# Mutating a nanobody against a bacterial STAS domain

The target was a bacterial STAS domain-containing protein. Its site was a largely helical surface, with hydrophobic side chains lying among polar and charged ones.

Target sequence: MAIWSTAASGGELTIKIQGRFDFSAHQEFRDAYEKVKDDPKTYVVDMKETTYLDSSALGMLLLLRDHAGGDNSQIEIVNCNPDVKKILTISNFEQLFTIR

Starting nanobody: QVQLQESGGGLVQPGSSLRLSCAASGFTFDEYAMAWVRQAPGKGPEWVSSIIDFEGRSWYATSVKGRFSISRDNPSKTLYLQMNSLRPEDSAVYYCARTYLLLTVEGIDYRGQGTQVTVSS

Predicted structure:
């Protein structure tokens, strides 16, 4: 499991999650958005290499949303495999995040 | 083997408070998200609140936000729901539940027998 982030010049932060997104990733995921130089305007969570998530991972995404401004946040979740996308859909995350 | 046993329900007047408790056994309590779900007569189950196993973070249905507070005590394997400013529409059987998801009744794999809460003048 690895998590890292890349900031673009336009104020977009991309957070990439490789492998299992579960509680063991908590600190690394938090660091990926808290330990950035400037507050990003938009966030992209890239799950192309994410193989698994559970309720802890859902909680971590909600914590990111709170950090990013709650109802005013601009967060996309992208490249989910079908199993991950099903979990996000069942949890009604499409109402809270842009999932593409 | 998984057992969830709710208690603390009752008949109260509008504006009253109640605290529900849920004793958990048969699983590693601190590894799971927990939820409260309620069901009024003739209605489907309604998600009320969820709490994850870290940072004490919790979420609430819009209908109860600001009035209800979920908490857990992992050493005693107990889940709580503090219900303040109770309204007649809060009347329901309240269930403690173990869940693999948040913000939804989906993903619940075990729930207790429930405790009745009735709010009436």
């Amino acid at each position: 499991m690895a998590i890292w982030s890349t900031a673009a010049s336009g104020g977009e932060l991309t957070i990439k999650i490789q492998g299992r997104f579960d509680f063991s990733a908590h600190q690394e995921f938090r660091d990926a958005y808290e330990k950035v130089k400037d507050d990003p305007k938009t966030y992209v969570v890239d799950m192309k290499e994410t193989t698994y998530l559970d309720s802890s991972a859902l909680g971590m995404l909600l914590l990111l949303r709170d950090h990013a401004g709650g109802d005013n946040s601009q967060i996309e979740i992208v490249n989910c495999n079908p199993d991950v996308k099903k979990i996000l859909t069942i949890s009604n995350f499409e109402q809270l995040f842009t999932i593409r | 083997q998984v057992q969830l046993q709710e208690s603390g329900g009752g008949l109260v007047q509008p504006g009253s408070s109640l605290r529900l408790s849920c004793a958990a056994s048969g699983f590693t309590f601190d590894e799971y998200a927990m939820a409260w779900v309620r069901q009024a007569p003739g209605k489907g189950p309604e998600w009320v609140s969820s709490i994850i196993d870290f940072e004490g973070r919790s979420w609430y249905a819009t209908s109860v936000k600001g009035r209800f507070s979920i908490s857990r005590d992992n050493p005693s394997k107990t889940l709580y729901l503090q219900m303040n400013s109770l309204r007649p529409e809060d009347s329901a059987v309240y269930y403690c539940a173990r869940t693999y998801l948040l913000l939804t009744v989906e993903g619940i794999d075990y729930r207790g027998q429930g405790t009745q809460v009735t709010v009436s003048s």

Residues are numbered sequentially along each chain, not by an antibody convention. Initially, the nanobody's CDR2 loop reached from target Phe23, His26 and Arg30 across to Leu63 and Asp66, while CDR3 covered target Ser55, Leu58, Leu62 and Ile90. All mutations were made in the nanobody. Every structure and binding outcome here was predicted by computer, not measured.

## Asp53Tyr/Glu106Tyr

Asp53 in CDR2 grazed target Ser56, and Glu106 in CDR3 rested on target Ile90. Replacing both with tyrosine gave a large predicted gain, and this candidate became the current lead.

Tyr53 packed against target Phe23 and hydrogen-bonded to Ser56, whereas Tyr106 only brushed Ile90. Elsewhere, binder Leu103 reached target Phe93, and binder Thr104 engaged target Ile90 and Ser91. Either loop's new contacts could have contributed.

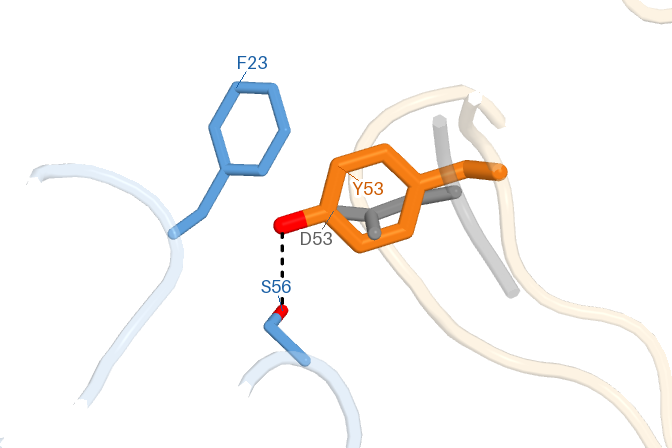
Asp53Tyr is shown with the old side chain gray, the new one orange, and target Phe23 and Ser56 blue. Here and below, any dashes link polar atoms that lie close in one sampled model; a bond that most other predictions lack is treated as absent in the text.

## Tyr53Ser/Phe54Tyr

Tyr53 contacted target Phe23 and Ser56, while its neighbor Phe54 nestled among target Phe23, His26, Ser56 and Met60. The candidate came out far behind in the prediction, with no reliable binding geometry. Losing one ring and adding a hydroxyl to the other may have disrupted packing around Phe23.

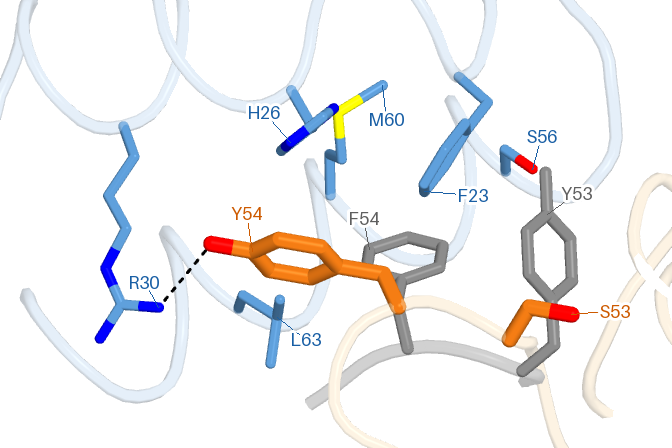
Tyr53Ser/Phe54Tyr is shown near target Phe23, His26, Ser56 and Met60.

## Tyr100Leu/Thr104Ser

In CDR3, Tyr100 shared a backbone-to-backbone hydrogen bond with target Ser55. Thr104 hydrogen-bonded to the backbone of target Ile90 and packed against Ile90 and Ser91. The mutations were expected to hurt.

Leu100 made only glancing contacts, without the hydrogen bond, and binder Leu102 lost its packing on target Ser55. Ser104 kept its bond but not its packing, plausibly because serine lacks threonine's methyl group.

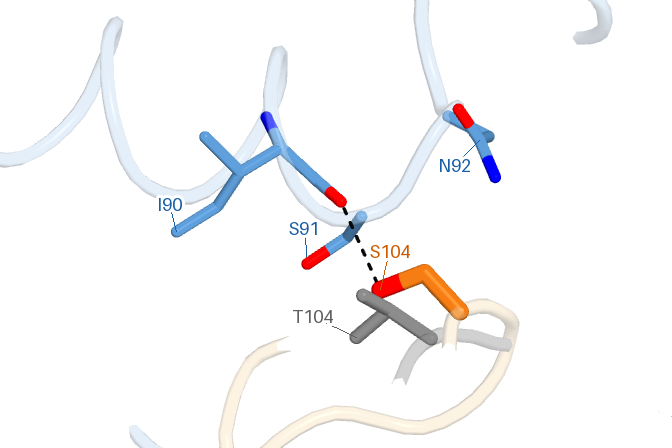
Thr104Ser appears beside target Ile90, Ser91 and Asn92.

## Tyr53Asp/Leu101Val

This candidate restored aspartate where Tyr53 met target Phe23 and Ser56, and shortened Leu101, which lay against target Leu58 and Ile90. It underperformed badly in silico and could not be placed with confidence. Removing hydrophobic surface from both loops was a likely cause.

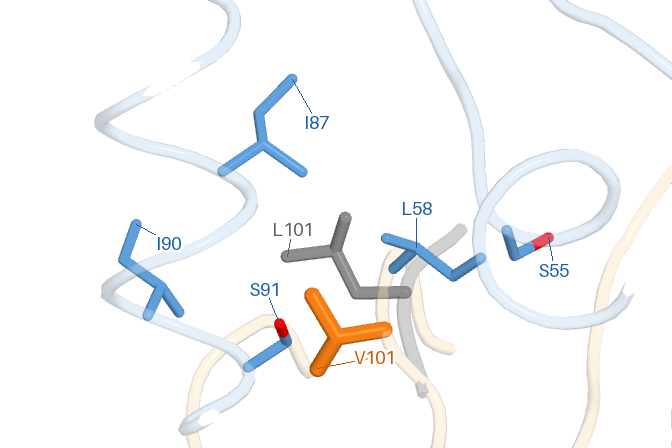
Leu101Val is drawn with target Leu58, Ile87 and Ile90.

## Phe54Gln/Leu103Gln

Glutamine replaced both Phe54, in its niche by target Phe23 and Met60, and Leu103, which packed against target Leu62 and Phe93 and made a backbone hydrogen bond to Asn92. The pair was predicted to be strongly deleterious. No dependable pose emerged, perhaps because polar amides suited these oily patches poorly.

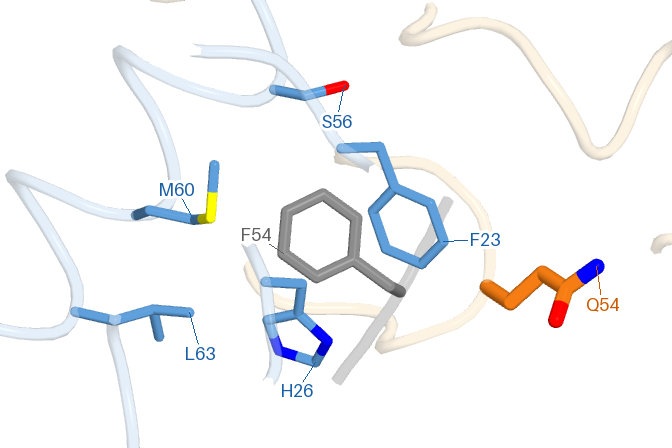
Phe54Gln is overlaid on the earlier design's pose near target Phe23, His26 and Met60.

## Tyr53Met/Tyr106Trp

Tyr53 engaged target Phe23 and Ser56, whereas Tyr106 scarcely reached target Ile90. The result was a predicted loss.

Trp106 did pack against Ile90, but Met53 retained only packing on target Ser56, and binder Glu55 slipped off target Leu63. The larger ring at 106 apparently could not offset the changes in CDR2.

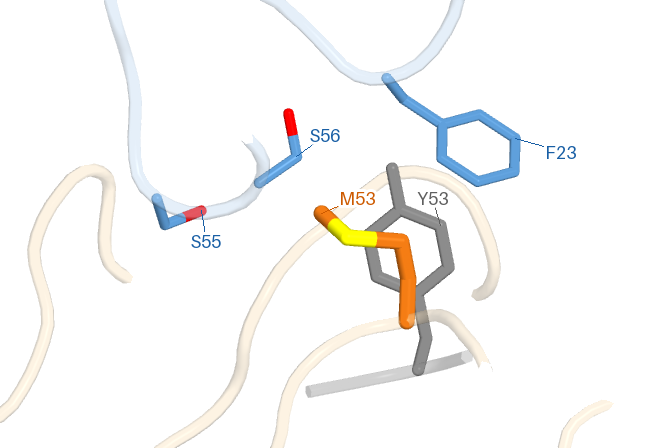
Tyr53Met appears with target Phe23, Ser55 and Ser56.

## Phe54His/Glu55Gly

Phe54 and Glu55 both leaned on target His26. Glu55 also hydrogen-bonded to it, touched target Leu63 and formed a salt bridge with Arg30. This candidate fell far behind in the prediction, and its placement was uncertain. Glycine cannot form a salt bridge, and histidine may have been too polar for the phenylalanine's niche.

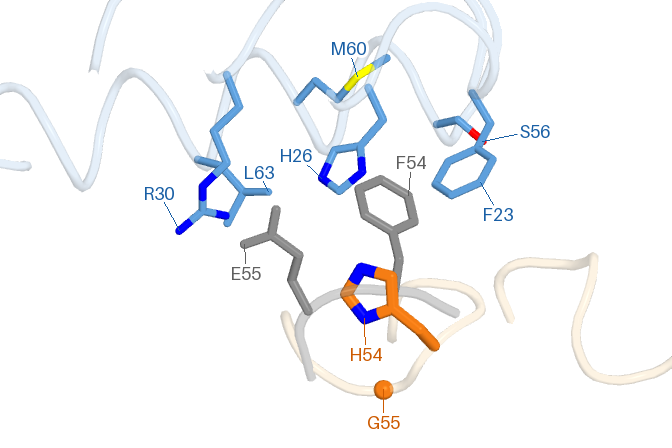
Phe54His/Glu55Gly is superimposed on the earlier design's pose beside target Phe23, His26 and Arg30.

## Tyr53Met/Trp59Ile

Methionine again replaced Tyr53 beside target Phe23 and Ser56, while isoleucine replaced Trp59, a CDR2 residue resting on target Leu62. The combination underperformed in silico.

Both new residues preserved that packing, but the hydrogen bond to Ser56 disappeared, and binder Glu55 and Leu101 lost target His26 and Leu58, respectively. Binder Arg57 also approached the like-charged target Arg65. These costs presumably outweighed new contacts by binder Ile52 and Thr99.

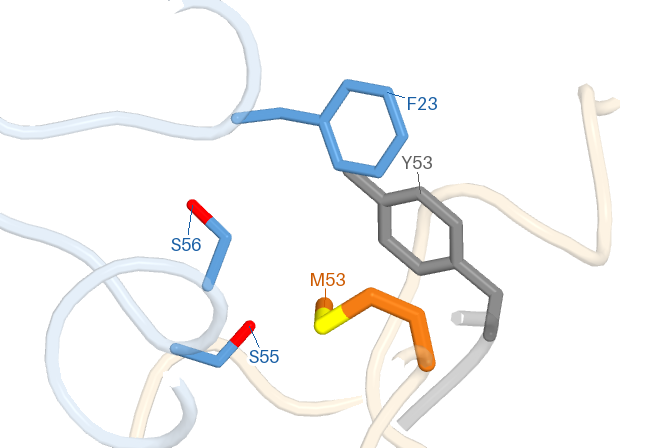
Tyr53Met is drawn beside target Phe23, Ser55 and Ser56.

## Ile52Phe/Leu102Ile

Ile52 in CDR2 skimmed target Ser55, Gly59 and Leu63, and Leu102 in CDR3 packed against target Ser55 and Leu58. A large predicted loss followed, without a trustworthy model of the complex. A bulky ring or a differently branched side chain may have fitted poorly against this helix.

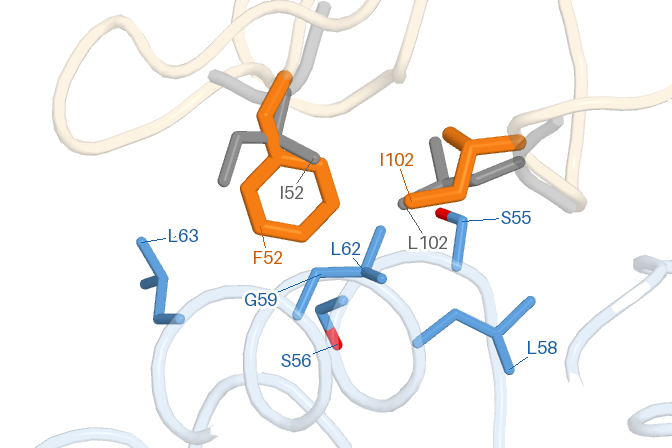
Ile52Phe/Leu102Ile is shown with target Ser55, Leu58, Gly59 and Leu63.

## Ala33Val/Tyr53Val

Valine replaced both Ala33 in CDR1, which lightly touched target Ser55, and Tyr53, the partner of target Phe23 and Ser56. The mutations were expected to hurt considerably.

Val33 packed against Ser55, and binder Glu31, Thr99 and Leu102 gained contacts. However, Val53 found no stable partner, binder Phe54 lost target Ser56 and Met60, and binder Glu55 lost its hydrogen bond to target His26. Seating CDR2 seemed to matter more than adding contacts elsewhere.

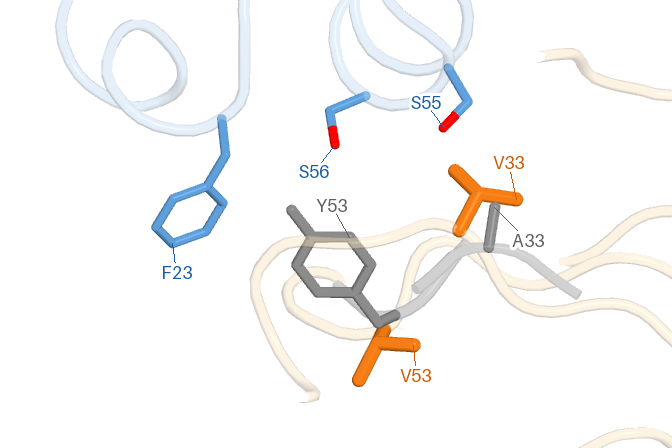
Ala33Val/Tyr53Val appears near target Phe23, Ser55 and Ser56.

## Tyr53His/Tyr100Glu

Tyr53 contacted target Phe23 and Ser56, while Tyr100 held target Ser55 through its backbone. The pair was predicted to be beneficial, and this candidate became the current lead.

His53 kept a ring against Phe23 without the hydrogen bond to Ser56, suggesting that this bond was dispensable. Glu100 preserved the backbone bond to Ser55. No new contact explained the gain, and neither mutation could be credited alone.

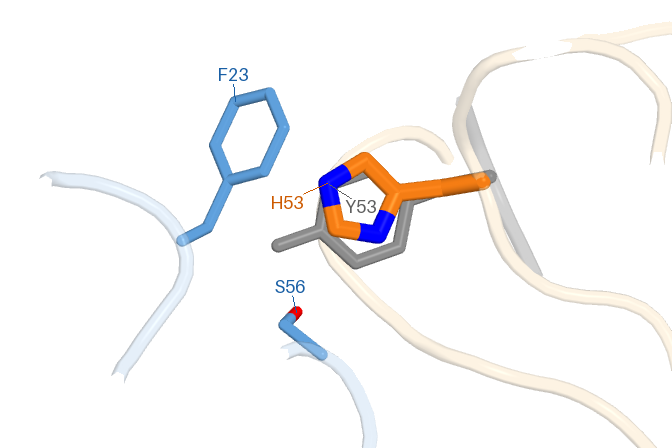
Tyr53His is shown beside target Phe23 and Ser56.

## Leu103Gln/Thr104Met

In the new lead, Leu103 lay against target Leu62 and Phe93, and Thr104 against target Ile90 and Ser91. The candidate trailed far behind in silico, with no well-defined pose. Glutamine probably suited the hydrophobic patch poorly, and methionine lacked threonine's hydrogen-bonding hydroxyl.

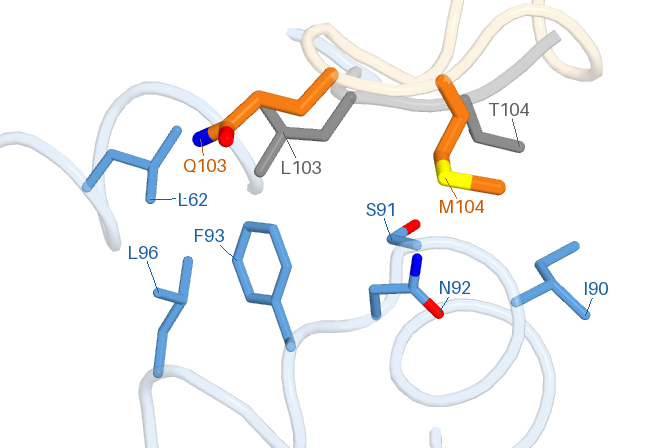
Leu103Gln/Thr104Met is drawn with target Leu62, Ile90, Ser91 and Phe93.

## Phe54Ile/Leu103Tyr

Phe54 now touched target Leu63 as well as Phe23, His26, Ser56 and Met60, while Leu103 bridged target Leu62 and Phe93. The mutations were predicted to be highly deleterious and left the binding geometry unresolved. Both replacements offered nonpolar surface, so shape probably mattered too.

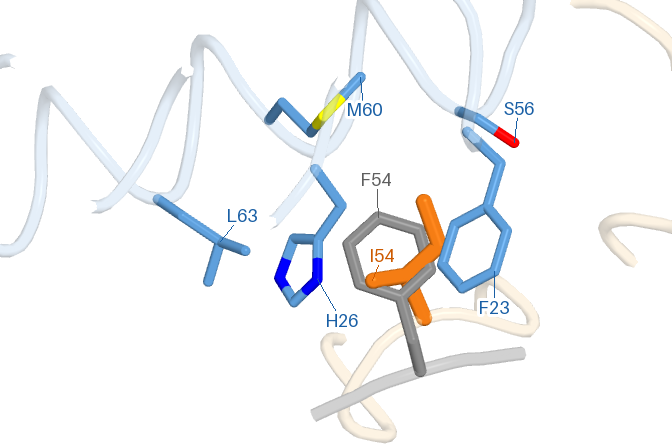
Phe54Ile appears among target Phe23, His26, Ser56, Met60 and Leu63.

## Phe54Tyr/Glu55Ser

Phe54 occupied its niche by target Phe23 and Met60, and Glu55 engaged target His26, Arg30 and Leu63. The predicted loss was large.

Tyr54 kept most of the packing and added hydrogen bonds to the backbone of target Ser56 and Met60. Ser55, however, merely grazed Leu63, and binder His53 lost target Phe23. The new bonds apparently did not repay the lost salt bridge and neighboring contacts.

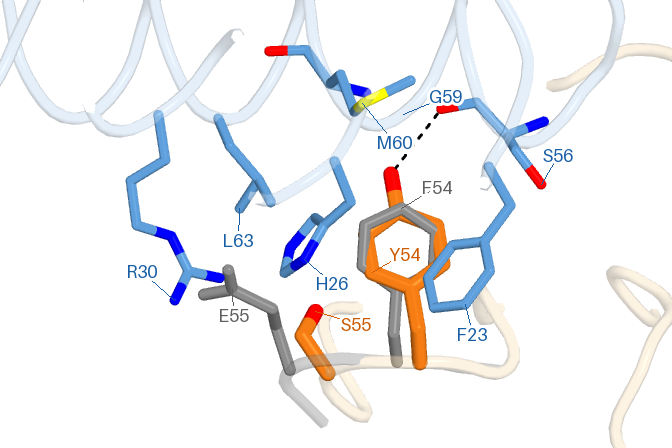
Phe54Tyr/Glu55Ser is shown with target His26, Arg30, Ser56 and Met60.

## Phe54Gly/Glu55Ala

These mutations removed the Phe54 ring beside target Phe23 and the Glu55 carboxylate paired with target Arg30. The candidate underperformed severely in silico. It had no convincing placement, as might follow from losing packing and charge pairing together.

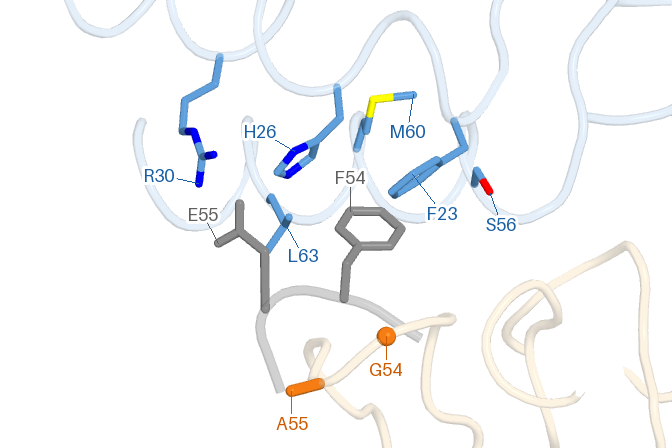
Phe54Gly/Glu55Ala appears near target Phe23, His26, Arg30 and Met60.

## Phe54Gln/Arg57Val

Phe54 and Arg57, both in CDR2, shared contact with target Leu63, and Arg57 formed a salt bridge with target Asp66. This candidate came out far behind the current lead in the prediction.

Gln54 retained only target Phe23, and Val57 kept Leu63 without the salt bridge. Binder Trp59 gained target Gly59, while binder Glu55 lost Leu63. A poorly filled niche and a missing charge pair were the likely costs.

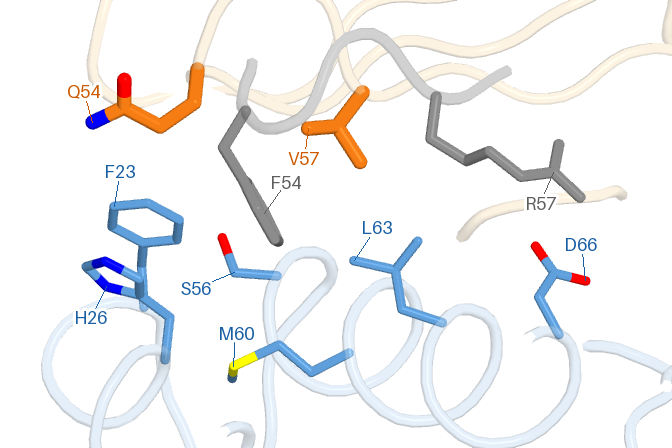
Phe54Gln/Arg57Val is drawn with target Phe23, Met60, Leu63 and Asp66.

## Asp53His/Tyr100Glu/Glu106Tyr

The best design combined Glu106Tyr from the first candidate with the later Tyr53His/Tyr100Glu. It came out far ahead of the starting nanobody in the prediction, although its interface was modelled with only moderate confidence.

Final nanobody: QVQLQESGGGLVQPGSSLRLSCAASGFTFDEYAMAWVRQAPGKGPEWVSSIIHFEGRSWYATSVKGRFSISRDNPSKTLYLQMNSLRPEDSAVYYCARTELLLTVYGIDYRGQGTQVTVSS

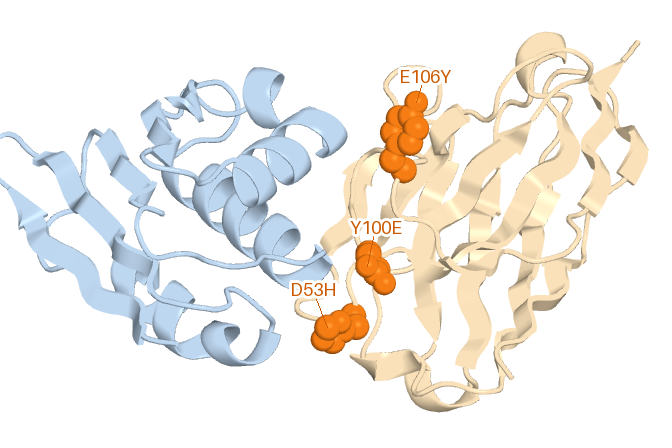
The final complex shows the target in pale blue, the binder in pale orange, and side chains that differ from the start as orange spheres.

Because mutations came in pairs, preferences at single positions remained inferences. In CDR2, the predictions favored histidine or tyrosine at 53 against target Phe23, and phenylalanine at 54 in the niche by target His26 and Met60. They also favored complementary charges, with binder Glu55 facing target Arg30 and binder Arg57 facing target Asp66. Binder Ile52 and Trp59 completed the packing.

In CDR3, the predictions favored leucines at 101 to 103 over target Leu58, Leu62, Ile90 and Phe93, and threonine at 104 for both packing and hydrogen bonding. Position 100 accepted tyrosine or glutamate, each preserving the backbone bond to target Ser55. The changes to avoid, by the same predictions, were removing the ring at 53, making the central hydrophobic residues polar or differently shaped, and giving up either salt bridge.